The target is the TGS domain of threonine--tRNA ligase from Mycobacterium avium.

Target sequence: MTVPATDSWPAPIRVPAGTTAAAAVRDAGLPGRGAPDAVVVVRDASGTLRDLSWVPDTDAEVVPVA

Starting antibody Fv, numbered sequentially along each chain (H: for heavy, L: for light; unprefixed residues belong to the target): VH: DVQLVESGGGLVQPGGSRKLSCAASGFTFSDYAMHWVRQAPEKGLEWVAYISEGGSVIYYADTVKGRFTISRDNPKNTLFLQMTSLRSEDTAMYYCAREGKSGSSYNLGLDVWGAGTTVTVSS VL: DIQLTQSPASLAVSLGQRVTISCRASESVSVSGNSFLQWYQQKPGQPPKLLIYAASNLESGVPARFSGSGSGTDFSLNIHPVEEDDIAMYFCQQSFKMPWTFGGGTKLEIK

The two are predicted to dock like this:
């Protein structure tokens, strides 16, 4: 698909079904738990805030909330 | 010196269209998610729409979905709300608002508001 | 959608007294030990002004006589001591999920 010309951050990251948001944040190269600027909350596609322990039932996208 | 200034309001007939603008200054506009919030005369506040920093993530209130379009032009420091199929219940003061940030990262409040622009939908 | 119910709808108090305004959410607005509940002040003819973010954090420039508390579904804004400048409407607001929603407001008057 086309790369959005104006979107640099926050970019959506994919969370495969059955995996944690924490794993997706780590795999995207974002600061993890324990880092001074760690991502600790994400927003799912519906606009709901989820903690990093969240495990979606189907493939999902999240946006980090700094 | 941080400022948001709305424009484009006015009187419009039902079924009509109106495009609101919000000019931002005094901060790096592209670093902030932006919102529209409205307030009917002597009534409460109603959140209308959200757009992410880069414009890729957008949400609308059900009351405006399909009729209103939020957009932004980051090089020009401007937020927009295109309104179509206007109804009498859309009559309100429309505010643009900046979603705040803090050093602790979880300030999802609206920390800067414009003075608003009024849209009146009347036959 | 998360409904926010404020109480009381209005009140009048004497200068120097304590005011407590309640906001109850129809479902929790807390995750990861954080509560996504804000308080705003609105004076006639002005936009809302952010007072408290994340339930208990005082926005820069807001007097220390304002404070917020609560978690989950039950939240309070406290004003002590009340001053003449505090005559306004007060709104709570949740940013936990879209659509963002506001409480119905509380009118504070000084008698």
């Amino acid at each position: 698909m086309t790369v959005p010309a104006t979107d640099s951050w926050p970019a959506p990251i994919r969370v495969p079904a059955g995996t944690t948001a924490a794993a997706a944040v780590r795999d995207a190269g974002l600061p993890g738990r324990g880092a001074p600027d760690a991502v600790v909350v994400v927003r799912d596609a519906s606009g709901t805030l989820r903690d990093l322990s969240w495990v979606p039932d189907t493939d999902a996208e999240v946006v980090p909330v700094a | 010196d941080v400022q948001l200034v709305e424009s484009g309001g006015g009187l419009v007939q039902p079924g009509g269209s109106r495009k609101l603008s919000c000019a931002a200054s005094g901060f790096t506009f592209s670093d902030y998610a932006m919102h529209w919030v409205r307030q009917a005369p002597e009534k409460g506040l109603e959140w209308v729409a959200y757009i992410s920093e880069g414009g890729s993530v957008i949400y609308y209130a059900d009351t405006v979905k399909g009729r209103f379009t939020i957009s932004r032009d980051n090089p020009k420091n401007t937020l927009f709300l295109q309104m179509t199929s206007l109804r009498s219940e859309d009559t309100a003061m429309y505010y643009c608002a900046r979603e705040g940030k803090s050093g602790s990262s979880y300030n999802l409040g609206l920390d800067v508001w414009g003075a608003g622009t009024t849209v009146t939908v009347s036959s | 959608d998360i409904q926010l119910t404020q109480s009381p709808a209005s009140l009048a108090v004497s200068l120097g007294q304590r005011v407590t305004i309640s906001c109850r959410a129809s479902e929790s607005v807390s995750v990861s030990g954080n509560s996504f509940l804000q308080w705003y002040q609105q004076k006639p003819g002005q936009p809302p002004k952010l007072l408290i973010y994340a339930a208990s954090n005082l926005e820069s420039g807001v007097p220390a006589r304002f404070s917020g508390s609560g978690s989950g579904t039950d939240f309070s804004l406290n004003i002590h001591p009340v001053e003449e400048d505090d005559i306004a409407m007060y709104f709570c607001q949740q940013s936990f999920k879209m659509p963002w929603t506001f409480g119905g407001g509380t009118k504070l008057e000084i008698k």

Every structure and outcome here was computed rather than measured, so each statement about binding is a prediction from a modeled interface.

The first mutant, L:S95I, ranked worse than the starting design. The serine, in CDR-L3, had only grazed the target's L49, and with isoleucine there the complex could not be modeled with confidence. A larger hydrophobic group beside a leucine might seem a natural fit, but a branched side chain also needs room, which this position may lack. The starting design remained the template.

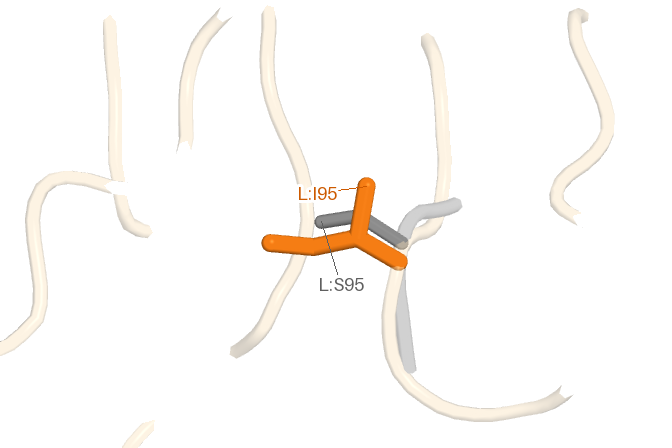
L:S95I, with no target residue near enough to draw; in all close-ups the old side chain is gray, the new one orange and target residues blue. Each close-up shows one of several predicted models, with close polar atoms joined by dashes; the text counts only contacts that most of the models share.

The double mutant H:S105F/L:V31K was predicted to destabilize the complex greatly. H:S105 in CDR-H3 had brushed A66, while L:V31 in CDR-L1 had rested against D51. Lysine could in principle pair with that aspartate, yet no reliable binding arrangement emerged. Both substitutions added bulk, and their effects could not be separated.

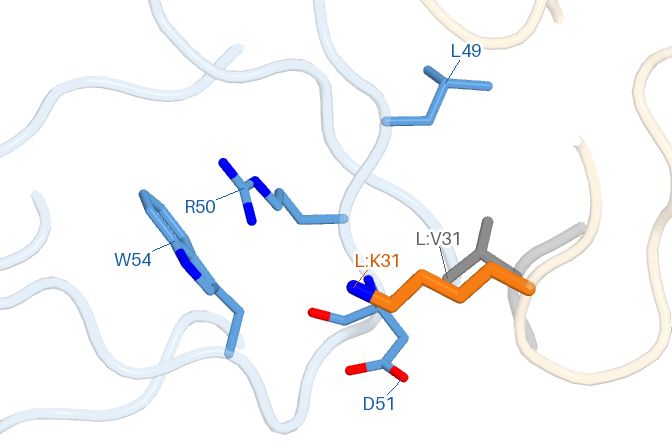
L:V31K, overlaid on the template's pose, with target residues L49, R50, D51 and W54.

H:E99R ranked far worse than the template. The CDR-H3 glutamate had made only slight contact with R43, but its negative charge complemented that arginine. Reversing the charge probably set two long, positive side chains against each other, and the mutant had no dependable placement on the target. A residue with little direct contact can still matter electrostatically.

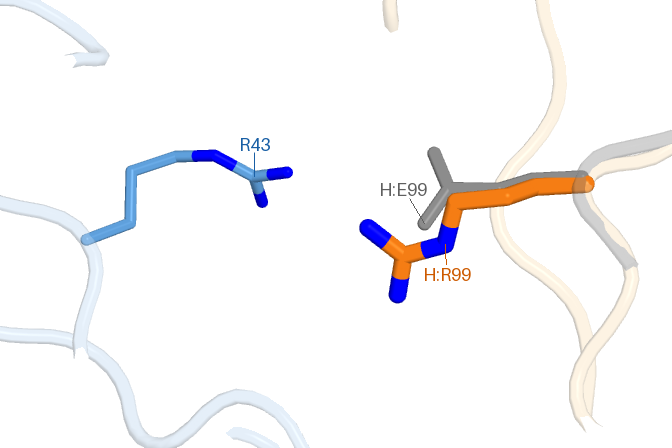
H:E99R, overlaid on the template's pose, with target residue R43.

For L:V31Y, the prediction was a large loss of stability. The valine's contact with D51 gave way to a model too uncertain to interpret. Because this substitution came alone, it showed that a change at L:31 could be enough to upset the complex. Lysine and tyrosine differ chemically but both reach much farther than valine, which suggests that the site suits a compact side chain.

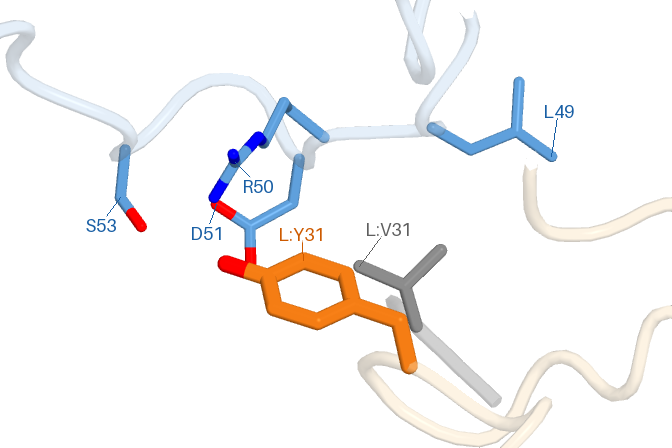
L:V31Y, overlaid on the template's pose, with target residues L49, R50, D51 and S53.

H:Y59D/L:S95Q ranked far below the template. H:Y59 in CDR-H2 had lain across R43, A45, S46 and G47 and hydrogen-bonded to the backbone of D44, A45 and G47. Aspartate offered none of that broad surface and would bring a negative charge near D44, while glutamine again enlarged the serine beside L49. Either could explain why the mutant could not be positioned reliably.

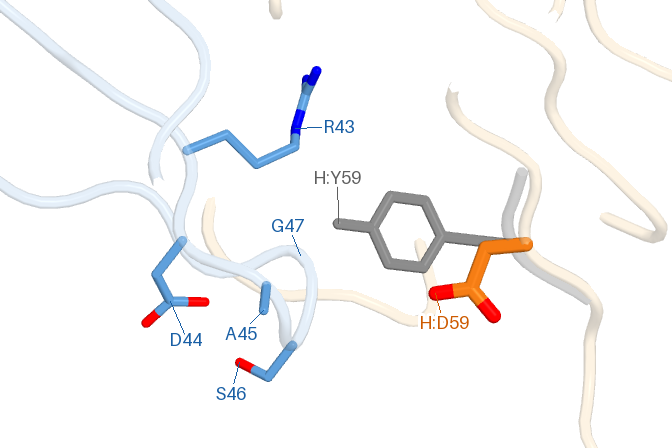
H:Y59D, overlaid on the template's pose, with the target stretch from R43 to G47.

H:Y59F/L:K97T was predicted to stabilize the complex and became the new template. Phenylalanine kept the ring's contacts with R43, A45, S46 and G47 but lost the hydrogen bonds to the target backbone. In CDR-L3, L:K97 had simply leaned on T48, whereas threonine kept that contact and added a hydrogen bond to it. The gain could not be assigned to either substitution, but the tyrosine hydroxyl was evidently dispensable in this combination.

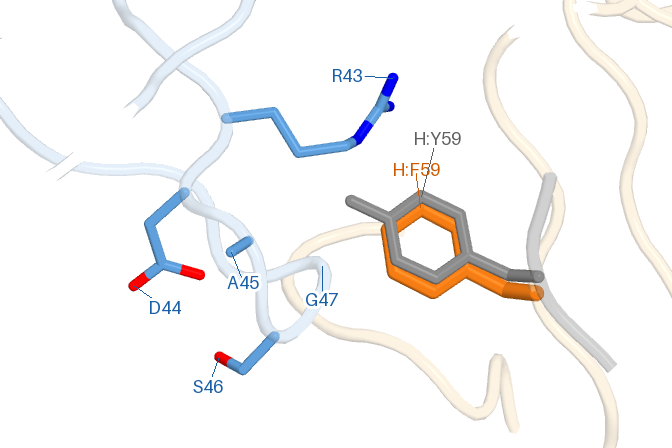
H:Y59F with target residues R43, D44, A45, S46 and G47.

With H:S56L/L:M98E, the ranking became far worse. H:S56 in CDR-H2 had no consistent contact with the target, while L:M98 in CDR-L3 had sat against G47 and formed a backbone-to-backbone hydrogen bond with it. Glutamate retains the atoms for that bond, but its charge may be costly to bury in place of methionine. No trustworthy model of the complex resulted, and the leucine may have shared the blame.

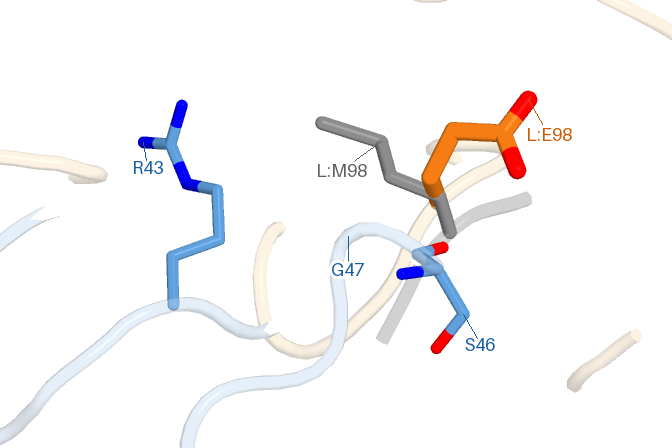
L:M98E with target residues R43, S46 and G47.

L:N34I ranked better and was carried forward as the template. The CDR-L1 asparagine had made no lasting contact, whereas isoleucine reached V40. Meeting a target valine with another branched, nonpolar side chain plausibly buried more hydrophobic surface. Elsewhere, H:V57 gained a contact with P12, so a small adjustment of the whole interface may also have contributed.

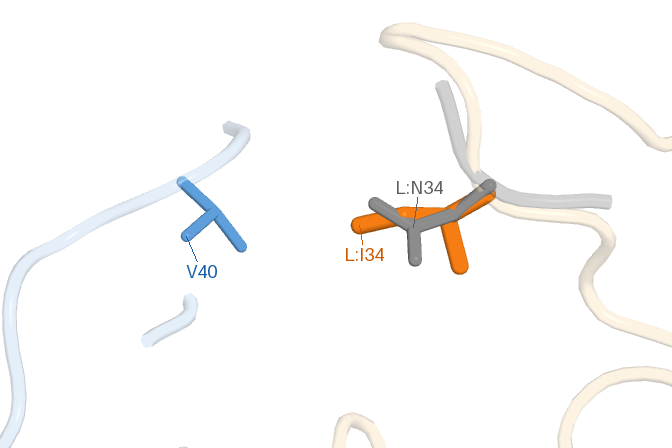
L:N34I with target residue V40.

The mutant H:L108P/L:F96V was predicted to destabilize the complex. H:L108 in CDR-H3 had touched V65, a contact that proline did not maintain. L:F96 in CDR-L3 had covered T48 and L49, and valine preserved only the backbone hydrogen bond with L49. Meanwhile, H:Y106 traded its contact with V40 for one with V65. Both substitutions removed nonpolar contact, and the surviving hydrogen bond was apparently not enough to compensate.

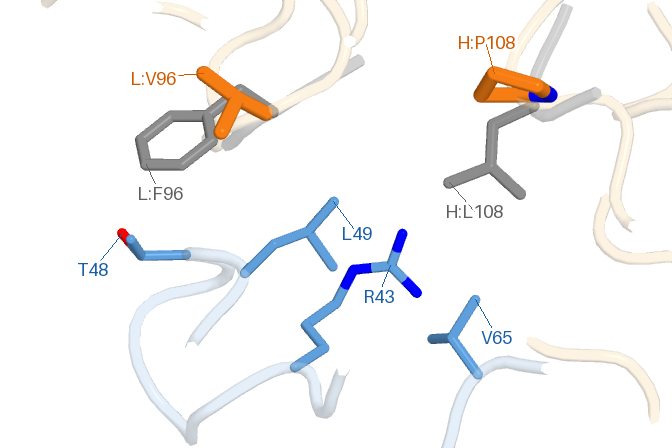
L:F96V and H:L108P with target residues R43, T48, L49 and V65.

A large destabilization was predicted for L:T97Y. Threonine had both touched T48 and hydrogen-bonded to it, and the tyrosine mutant yielded no credible bound structure. Tyrosine also has a hydroxyl, but holds it much farther out on a rigid ring. Since the long, flexible lysine had been accommodated here, the ring's shape was a likelier problem than length alone.

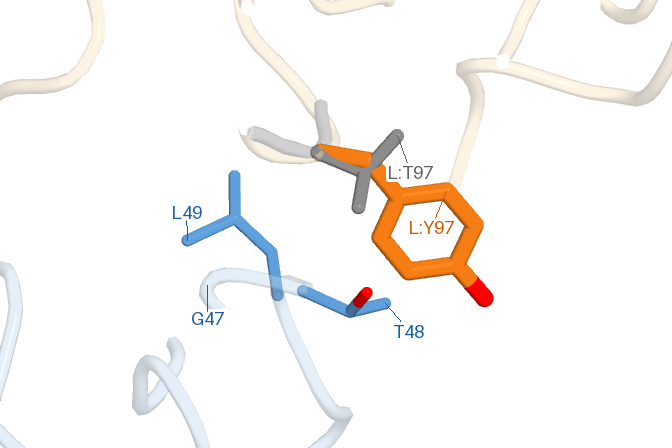
L:T97Y, overlaid on the template's pose, with target residues G47, T48 and L49.

H:G54N ranked about the same as the template. The CDR-H2 glycine had no regular partner on the target, and asparagine just reached D7. Such a glancing polar contact probably offered little over contact with water, and the substitution was not kept.

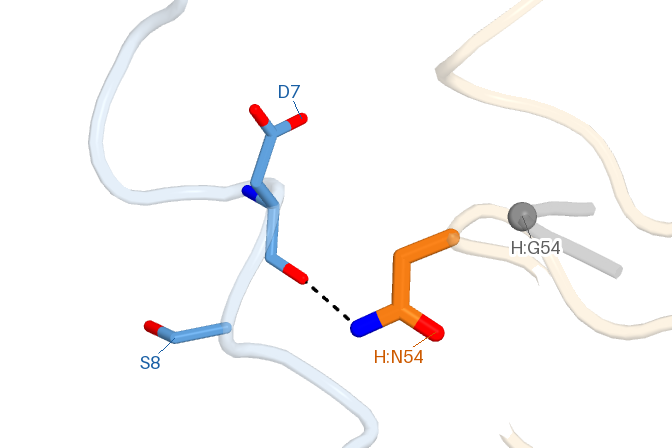
H:G54N with target residues D7 and S8.

The pair H:E53A/L:F96L ranked far worse. H:E53 in CDR-H2 had rested on P10, and L:F96 had supplied both side-chain contact with T48 and L49 and the backbone bond to L49. Alanine shortened the first residue and leucine removed the flat ring of the second, leaving the binding arrangement uncertain. Both mutants lacking L:F96 had thus lost ground, which hinted at a need for the ring, although each carried another substitution.

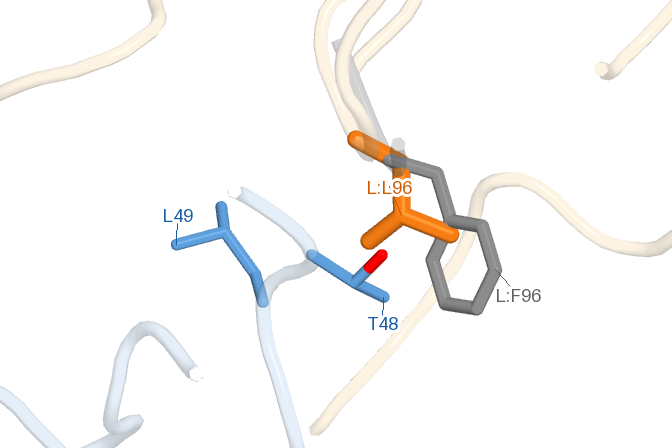
L:F96L with target residues T48 and L49.

H:F59P was predicted to make the complex less stable. Where phenylalanine had spanned R43, A45, S46 and G47, proline only skimmed A45. R43 picked up contacts with H:Y50 and L:M98 and a salt bridge with H:E99, while H:V57 lost its hold on P12 and V63. The new contacts did not make up the difference, consistent with an important role for the aromatic ring, though proline may also have strained the local backbone.

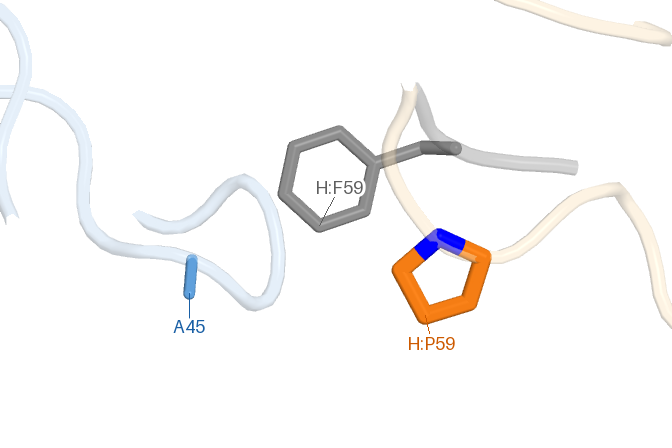
H:F59P with target residue A45, the template overlaid on the mutant's pose.

H:Y106V ranked better, so it became the template. In the preceding template this CDR-H3 tyrosine had contacted V40, and valine did the same. The contacts therefore did not explain the gain. One possibility is that a compact aliphatic side chain fitted against V40 more easily than a large ring with a polar tip.

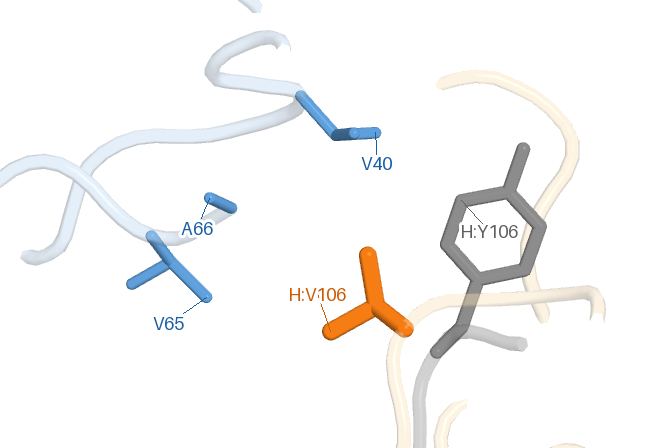
H:Y106V with target residues V40, V65 and A66.

H:S56P left the predicted stability essentially unchanged. Serine had by then been in faint contact with P12, while proline lay against P4 instead. Exchanging one peripheral contact for another near the target's N-terminus brought no clear benefit, and the template stayed as it was.

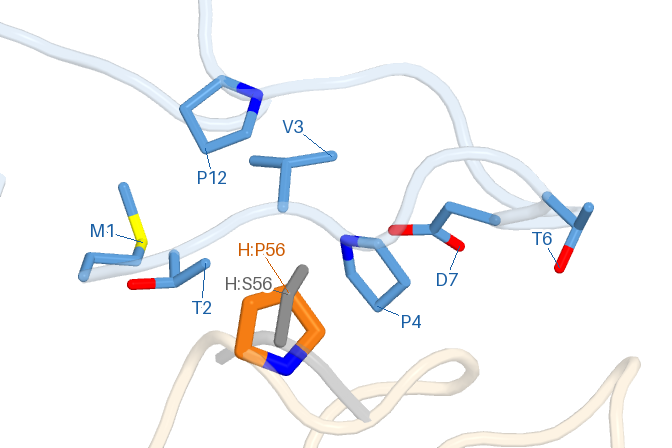
H:S56P with target residues M1, T2, V3, P4, T6, D7 and P12.

The best design overall carried H:Y59F/H:Y106V/L:N34I/L:K97T. It ranked far better than the starting design, and its interface was modeled with confidence.

Final sequence: VH: DVQLVESGGGLVQPGGSRKLSCAASGFTFSDYAMHWVRQAPEKGLEWVAYISEGGSVIFYADTVKGRFTISRDNPKNTLFLQMTSLRSEDTAMYYCAREGKSGSSVNLGLDVWGAGTTVTVSS VL: DIQLTQSPASLAVSLGQRVTISCRASESVSVSGISFLQWYQQKPGQPPKLLIYAASNLESGVPARFSGSGSGTDFSLNIHPVEEDDIAMYFCQQSFTMPWTFGGGTKLEIK

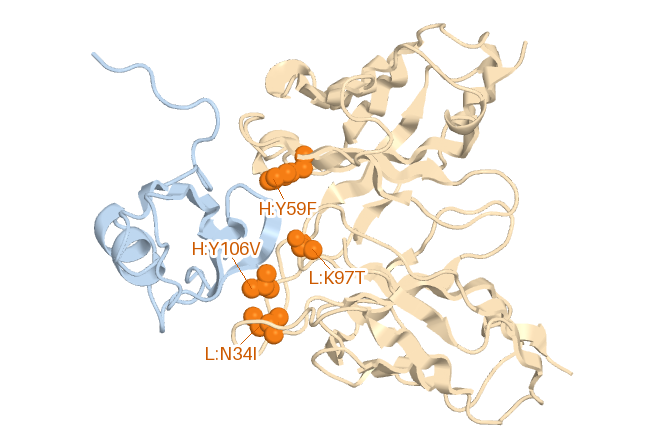
The whole final complex, with the target in pale blue, the binder in pale orange and the side chains that differ from the start as orange spheres.

The predictions favor a binder that follows the target's strand from G47 to L49 with CDR-L3. There, L:F96 and L:M98 provide backbone hydrogen bonds and nonpolar contact, and the small, polar L:T97 hydrogen-bonds to T48. Next to this, an aromatic ring at H:59 should cover R43 and A45 to G47, with no apparent need for a hydroxyl. In CDR-L1, a compact L:V31 fits against L49, R50 and D51, L:S32 hydrogen-bonds to D51, and L:F36 covers V41 and L49.

The target's other valines are best met by aliphatic side chains: H:V106 at V40, H:V57 at V63 and H:L108 at V65. Isoleucine is also favored at L:34, although its contact with V40 was not a steady feature of the final model.

The predictions argue against a positive charge at H:99 near R43, bulky rings at L:31 or L:97, enlarging L:S95 and losing the ring at H:59. Less certainly, because the evidence came from double mutants, they discourage shrinking L:F96 or H:L108 and placing a negative charge at L:98. Added contacts with the target's N-terminal residues offered no clear predicted gain.